Designing a minibinder for a U-box domain-containing protein

The target is a eukaryotic U-box domain-containing protein, with this sequence: EVPDEYTCPITHELMTDPVLATDGHTYERTAIERWLQRRATSPKSGLALESTMLFPNHILRRIILEWKEMR

The binder starts as: SKEERKEKLRRLISMALQFDGSPEEQYKFGKVMYESLKPEMEELGTELAQNVIDAYKKLEGLVKEGASDEEINEAFEELREKLLEFLYKYAQ

In silico complex, binder last:
């Protein structure tokens, strides 16, 4: 029922605080922050990240909220 | 390699399209994008590369001057546009 694009690649659960990483993918903030504490790599590809900086994905957050309201 | 470069540029396109943030976040994001793309801009040395450089330097200068949120947002949106123009040309 939950679209895959709304789920975190690390937790496989619906994201509540989606953040964009420098691998071009969006993750749940707490999950990717925990991942980055151990290694500066992409959870999706395993390749090194150019930066560990994370950017809120406000567009996806809004899309997920709207999807939840329509259910 | 040529395919590795294209994959990098596609990641940067994805990031540029998805990003939406505050003026402070816009500067940090712009810097990450600029530094990531710097080798390609130096190697390709085109008008499109210079447009990215000019837009980034304008954004950086406005932030350092303490410019308004509106001025920073305008400069950032121009940077996004120039980034995407460069990226779409060379990611294909």

All structures and binding outcomes here are computed predictions, and none has been measured experimentally.

Trial 1. Problem: With the starting binder as the parent sequence, what does the replacement I13→L in its first helix do? Solution: It is expected to help. Neither side chain holds a lasting contact with the target, so the effect is probably indirect. Elsewhere, binder K8 meets target E50, binder R11 forms a salt bridge with it, and binder M15 reaches target A21. Hydrogen bonds from binder Q18 and S36 to target T26 and E50, respectively, disappear. L13 joins the parent sequence.

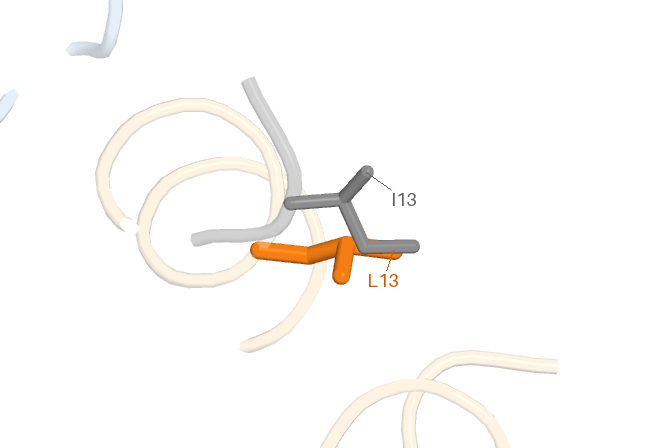
Close-up of I13→L, with the old side chain gray and the new one orange; target residues, blue in these views, are too distant to appear here. Here and below, any dashes link polar atoms that lie close in one sampled model; the text follows the consensus of the predictions, so the two can differ.

Trial 2. Problem: How does the binder fare with F29→T in its second helix? Solution: Computed binding goes down sharply. F29 rests against target F55, whereas the threonine variant cannot be placed reliably on the target. A small polar side chain probably cannot stand in for the aromatic ring. The parent sequence stays.

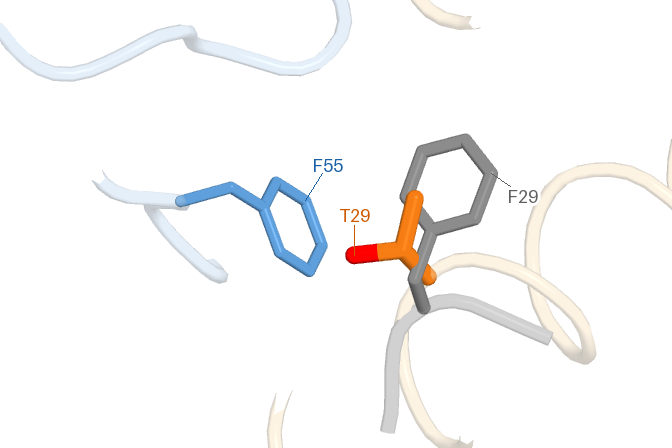
F29→T beside target F55.

Trial 3. Problem: What follows from reversing a charge in the binder's second helix with E25→K? Solution: The calculation strongly disfavors it. E25 lies against target P56 and hydrogen-bonds to target H58; with lysine, no dependable binding arrangement emerges. Glutamate can accept a hydrogen bond from histidine and a charged lysine cannot, which may explain the loss. E25 is kept.

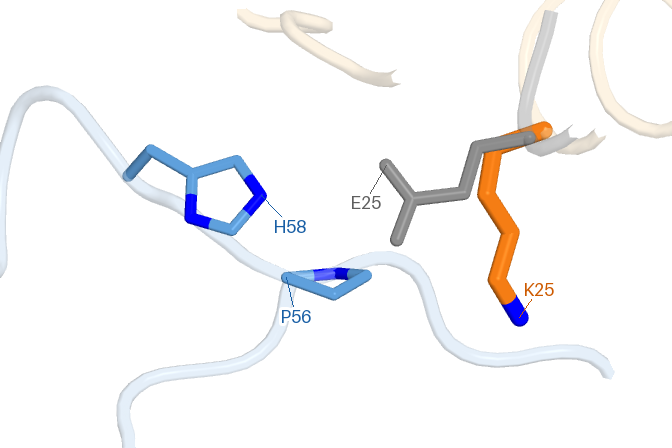
E25→K with target P56 and H58.

Trial 4. Problem: What happens with S14→A/F19→Y, in the binder's first helix and the following loop? Solution: The pair is expected to hurt. Position 14 only grazes target G24 before and after, and Y19 meets target F55 as F19 does. The salt bridge from binder R11 to target E50 is lost, but neither replacement can be singled out as the cause. Both are dropped.

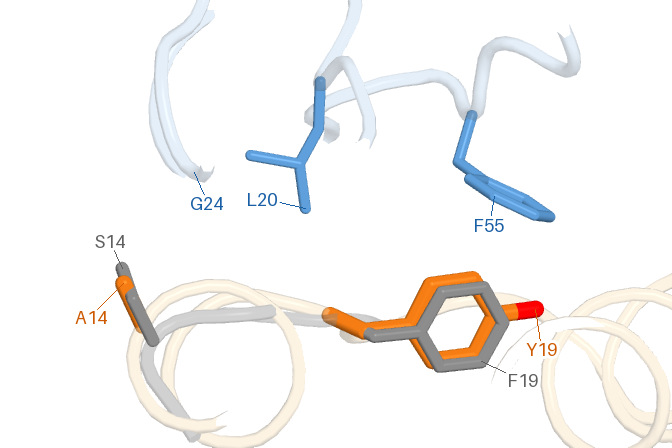
S14→A/F19→Y with target L20, G24 and F55.

Trial 5. Problem: How does D20→E/K28→Y, in the binder's loop and second helix, compare with the parent sequence? Solution: Computed binding falls steeply. The longer acid still touches target I59, and Y28 lies against target M53 where K28 only brushes target F55. These contacts do not account for the decline or show which replacement matters. Neither is retained.

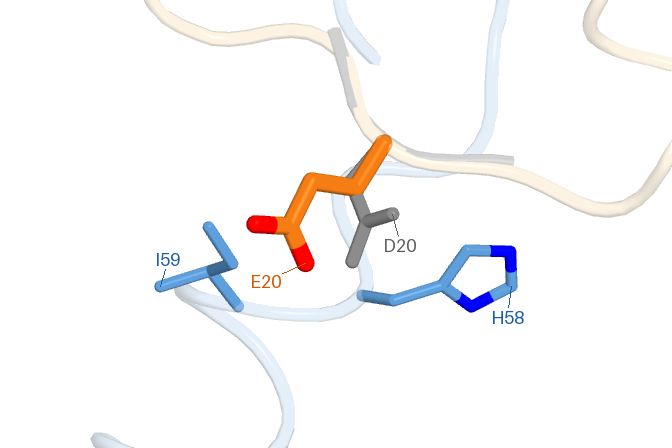
The D20→E replacement near target H58 and I59.

Trial 6. Problem: What comes of exchanging polar binder residues for nonpolar ones with Q18→I/S36→A? Solution: The combination is disfavored by the calculation. In the first helix, I18 keeps glutamine's contact with target L20 but lacks its hydrogen bond to the target G24 backbone. In the second, A36 touches target E50 as serine does. Binder K28 gains contact with target M53, while binder E25 loses its bond to target H58. The missing hydrogen bonds are plausible causes, though the replacements are not separated here. The parent sequence stands.

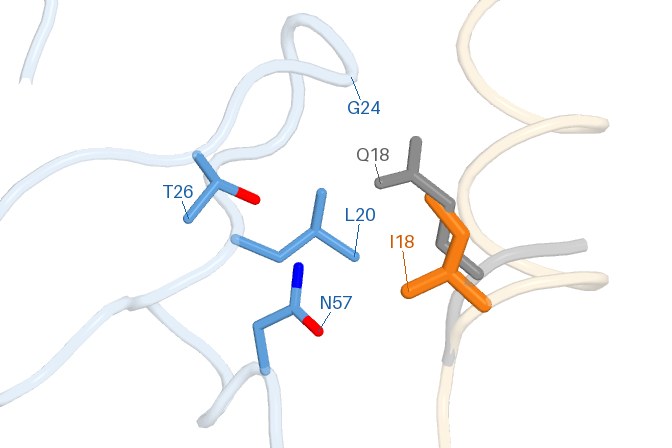
Q18→I among target L20, G24, T26 and N57.

Trial 7. Problem: Does E40→I, in the binder's second helix, change anything? Solution: Computed binding goes down. Neither residue engages the target consistently. Binder Q18 and S36 regain their hydrogen bonds to target T26 and E50, and binder K28 meets target M53. However, binder M15 leaves target A21 and F55, and binder E25 loses its bond to target H58. The effect appears indirect, and E40 stays.

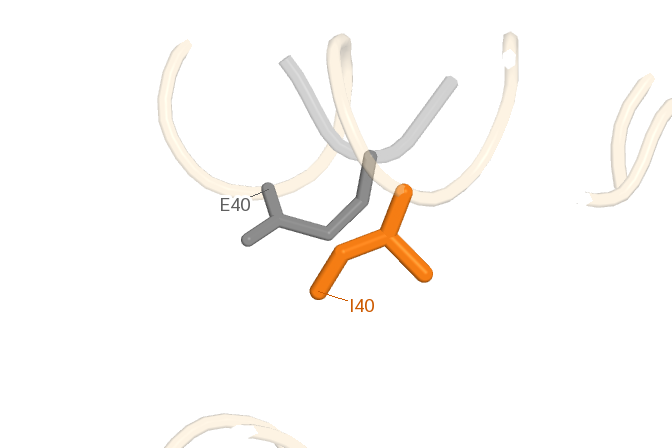
E40→I, with no target residue near enough to draw.

Trial 8. Problem: What is the effect of a tyrosine in each of the binder's first two helices, R11→Y/F29→Y? Solution: It is expected to hurt considerably. Y11 keeps arginine's contact with target D23, touches target L47 and hydrogen-bonds to target S45, but gives up the salt bridge to target E50. Y29 still meets target F55, and binder E7 reaches target L47. The lost charge pair or the added hydroxyl at 29 could each contribute. The pair is discarded.

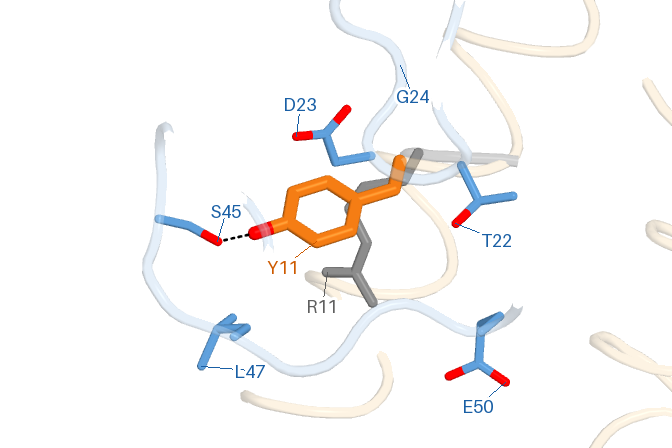
R11→Y with target D23, S45, L47 and E50 among the surrounding residues.

Trial 9. Problem: How does S36→A/K89→Y, in the binder's second and fourth helices, turn out? Solution: The calculation favors it. A36 sits against target E50 just as S36 does, and position 89 has no persistent target contact with either side chain. The contacts leave the gain unexplained, and neither replacement can take sole credit. Both enter the parent sequence.

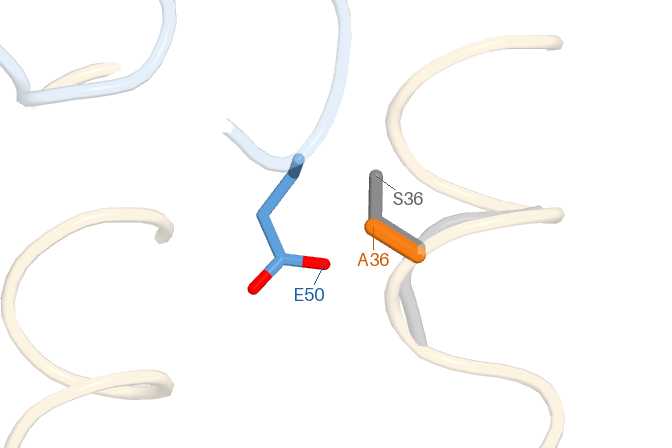
S36→A next to target E50.

Trial 10. Problem: What does R11→Y do to the binder on its own? Solution: It is expected to hurt. Tyrosine again touches target D23 and hydrogen-bonds to target S45 while forfeiting the salt bridge to target E50. A positive charge seems to suit this acidic patch better than a neutral ring. The larger drop in trial 8 suggests that F29→Y adds a cost, although the parent sequence differs. R11 remains.

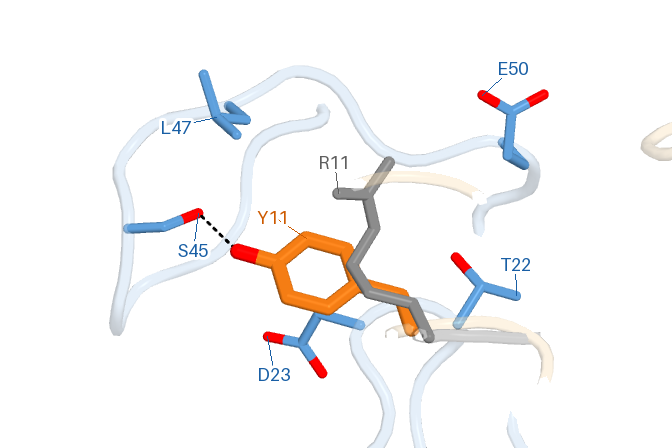
R11→Y near target T22, D23, S45, L47 and E50.

Trial 11. Problem: What results from M15→T in the binder's first helix? Solution: Computed binding goes up substantially. Methionine leans on target A21, T22, G24 and F55. Threonine nestles against target L20 and T22 and hydrogen-bonds to the backbone of target A21, T22 and G24, while binder L12 gains contact with target E50. A compact residue with a hydroxyl probably satisfies backbone groups that methionine can only cover. T15 is carried into the parent sequence.

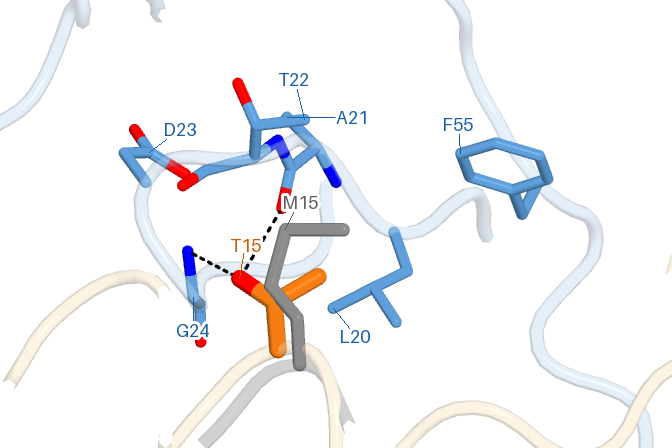
M15→T beside target L20 through G24 and F55.

Trial 12. Problem: How does the binder respond to F29→L? Solution: This replacement is heavily disfavored by the calculation. Leucine still touches target F55, and binder L12 reaches target T22. Yet binder T15 loses its bond to the target T22 backbone, binder E25 its bond to target H58, and binder V32 its contact with target M53. Together with the threonine and tyrosine variants, this suggests that phenylalanine's flat, wholly nonpolar ring helps seat the interface. F29 is kept.

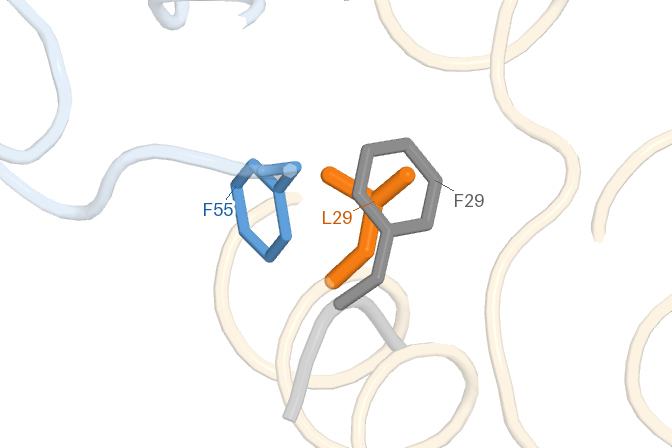
F29→L facing target F55.

Trial 13. Problem: What does V32→Y do in the binder's second helix? Solution: Computed binding drops markedly. Valine fits against target S51, M53 and F55. Tyrosine trades S51 for target T22 and hydrogen-bonds to target E50, while binder Q18 bonds to target T26 and binder F19 reaches target P56. But binder L12 leaves target E50, and binder T15 loses both target L20 and its bond to the target A21 backbone. The bulky ring may disturb the close fit around T15. V32 stays.

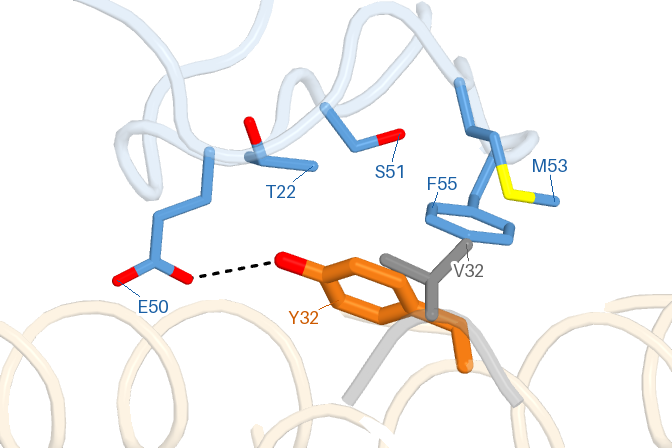
V32→Y among target T22, E50, S51, M53 and F55.

Trial 14. Problem: What is the outcome of K8→R/T15→M in the binder's first helix? Solution: The pair is expected to hurt badly. R8 preserves lysine's contact and salt bridge with target E50. M15 touches target A21, T22 and F55 but makes none of threonine's backbone hydrogen bonds. Since this undoes trial 11, methionine is the likelier cause, though arginine's own effect is unknown. The parent sequence is unchanged.

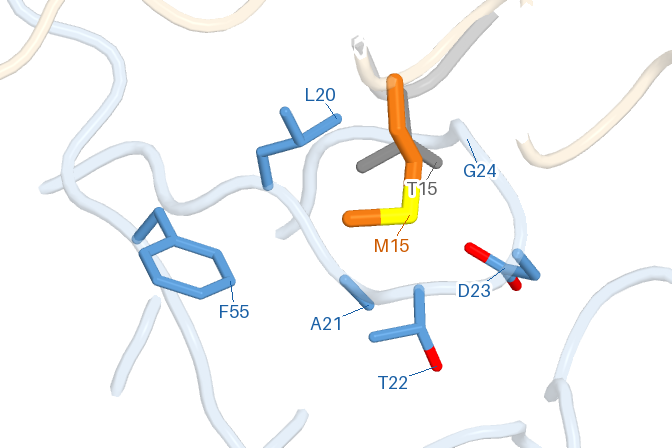
T15→M with target L20 through G24 and F55.

Trial 15. Problem: How does an aromatic residue fare at binder position 18, through Q18→Y? Solution: The calculation disfavors it. Tyrosine stays against target L20 but, like isoleucine in trial 6, lacks the hydrogen bond to the target G24 backbone. Binder D20 picks up target N57, and binder K28 lets go of target M53. Glutamine's amide appears to supply something that bulk alone does not, and Q18 is retained.

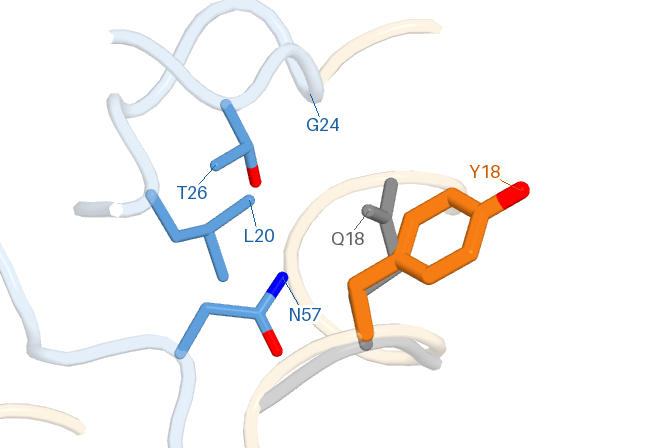
Q18→Y with target L20, G24, T26 and N57.

Trial 16. Problem: What does E7→L, early in the binder's first helix, bring? Solution: Computed binding is essentially unchanged. Leucine reaches target L47, where glutamate has no lasting target contact, while binder K28 loses touch with target M53. The new nonpolar contact evidently brings no net benefit, so the parent sequence keeps E7.

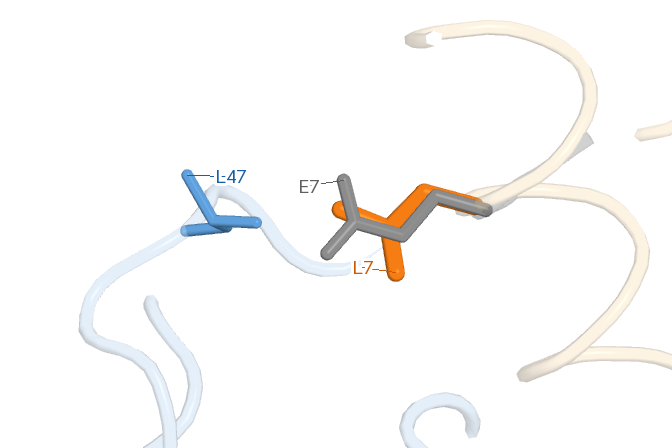
E7→L beside target L47.

Trial 17. Problem: What happens to the binder with K8→F? Solution: Computed binding goes down a long way. Phenylalanine still touches target E50 but cannot form lysine's salt bridge. Binder L12, K28 and V32 also lose contact with target E50, M53 and S51, respectively. As at position 11, this acidic partner seems to call for a positive charge. K8 stays.

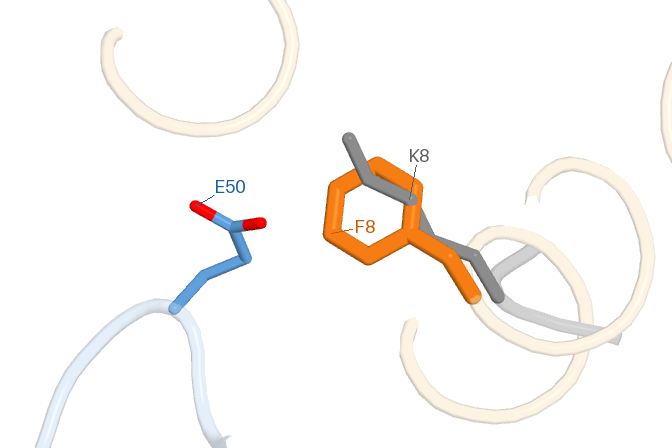
K8→F next to target E50.

Trial 18. Problem: How does the binder do with E7→L/T15→D? Solution: The calculation weighs heavily against it. It finds no trustworthy placement on the target, so new contacts cannot be read. Because E7→L alone is neutral, T15→D is the probable cause. Aspartate would put a negative charge into threonine's snug site near target D23, with no hydroxyl to donate to the target backbone. Neither replacement is adopted.

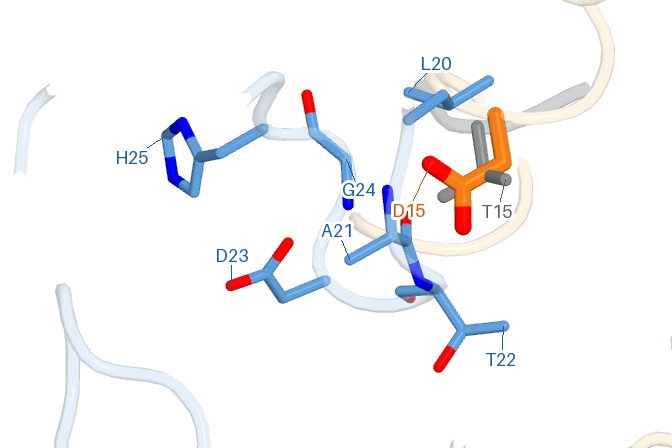
T15→D laid onto the pose of the parent sequence, with target L20 through H25.

Trial 19. Problem: What is the effect of F19→L in the binder's loop? Solution: It is expected to hurt greatly. Leucine maintains contact with target F55, and binder A36 loses touch with target E50. These changes hardly explain so large a drop, though leucine may match the F55 ring less well than phenylalanine does. The pair containing Y19 is also disfavored, and F19 is kept.

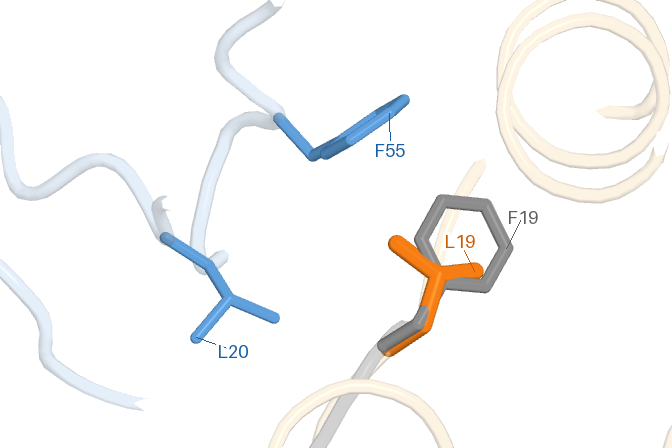
F19→L with target L20 and F55.

The best design carries I13→L/M15→T/S36→A/K89→Y. It has a confidently modelled interface and is predicted to bind far better than the starting binder. Its sequence is: SKEERKEKLRRLLSTALQFDGSPEEQYKFGKVMYEALKPEMEELGTELAQNVIDAYKKLEGLVKEGASDEEINEAFEELREKLLEFLYYYAQ

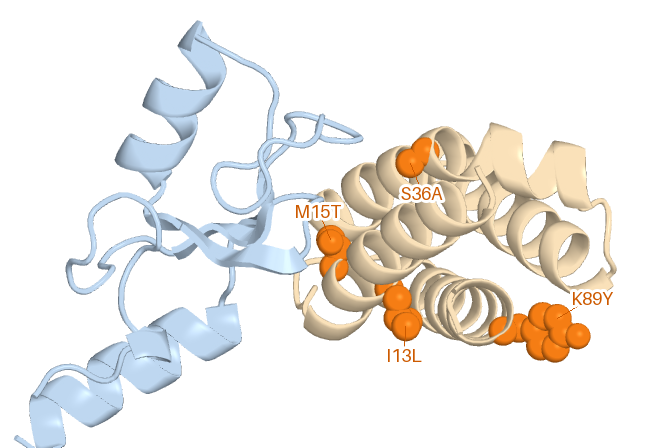
The whole final complex, with the target pale blue, the binder pale orange and the side chains that differ from the start as orange spheres.

For this target, the predictions favor a small, neutral hydrogen-bonding residue at binder position 15, where threonine engages the backbone of target A21, T22 and G24. Binder S14 and Q18 also bond to the G24 backbone, and glutamine is preferred at 18. Around target F55, they favor phenylalanines at binder positions 19 and 29 and a compact valine at 32. Target E50 is best met by positive side chains at binder positions 8 and 11, and target H58 by glutamate at 25. Binder D20 and K28 complete the interface at target I59 and M53, though their separate importance is untested.

The predictions argue against methionine or aspartate at binder position 15, aromatic rings at 8, 11, 18 or 32, smaller substitutes for either phenylalanine, and charge reversal at 25. An added contact seems to be worth little when it costs a backbone hydrogen bond or a salt bridge.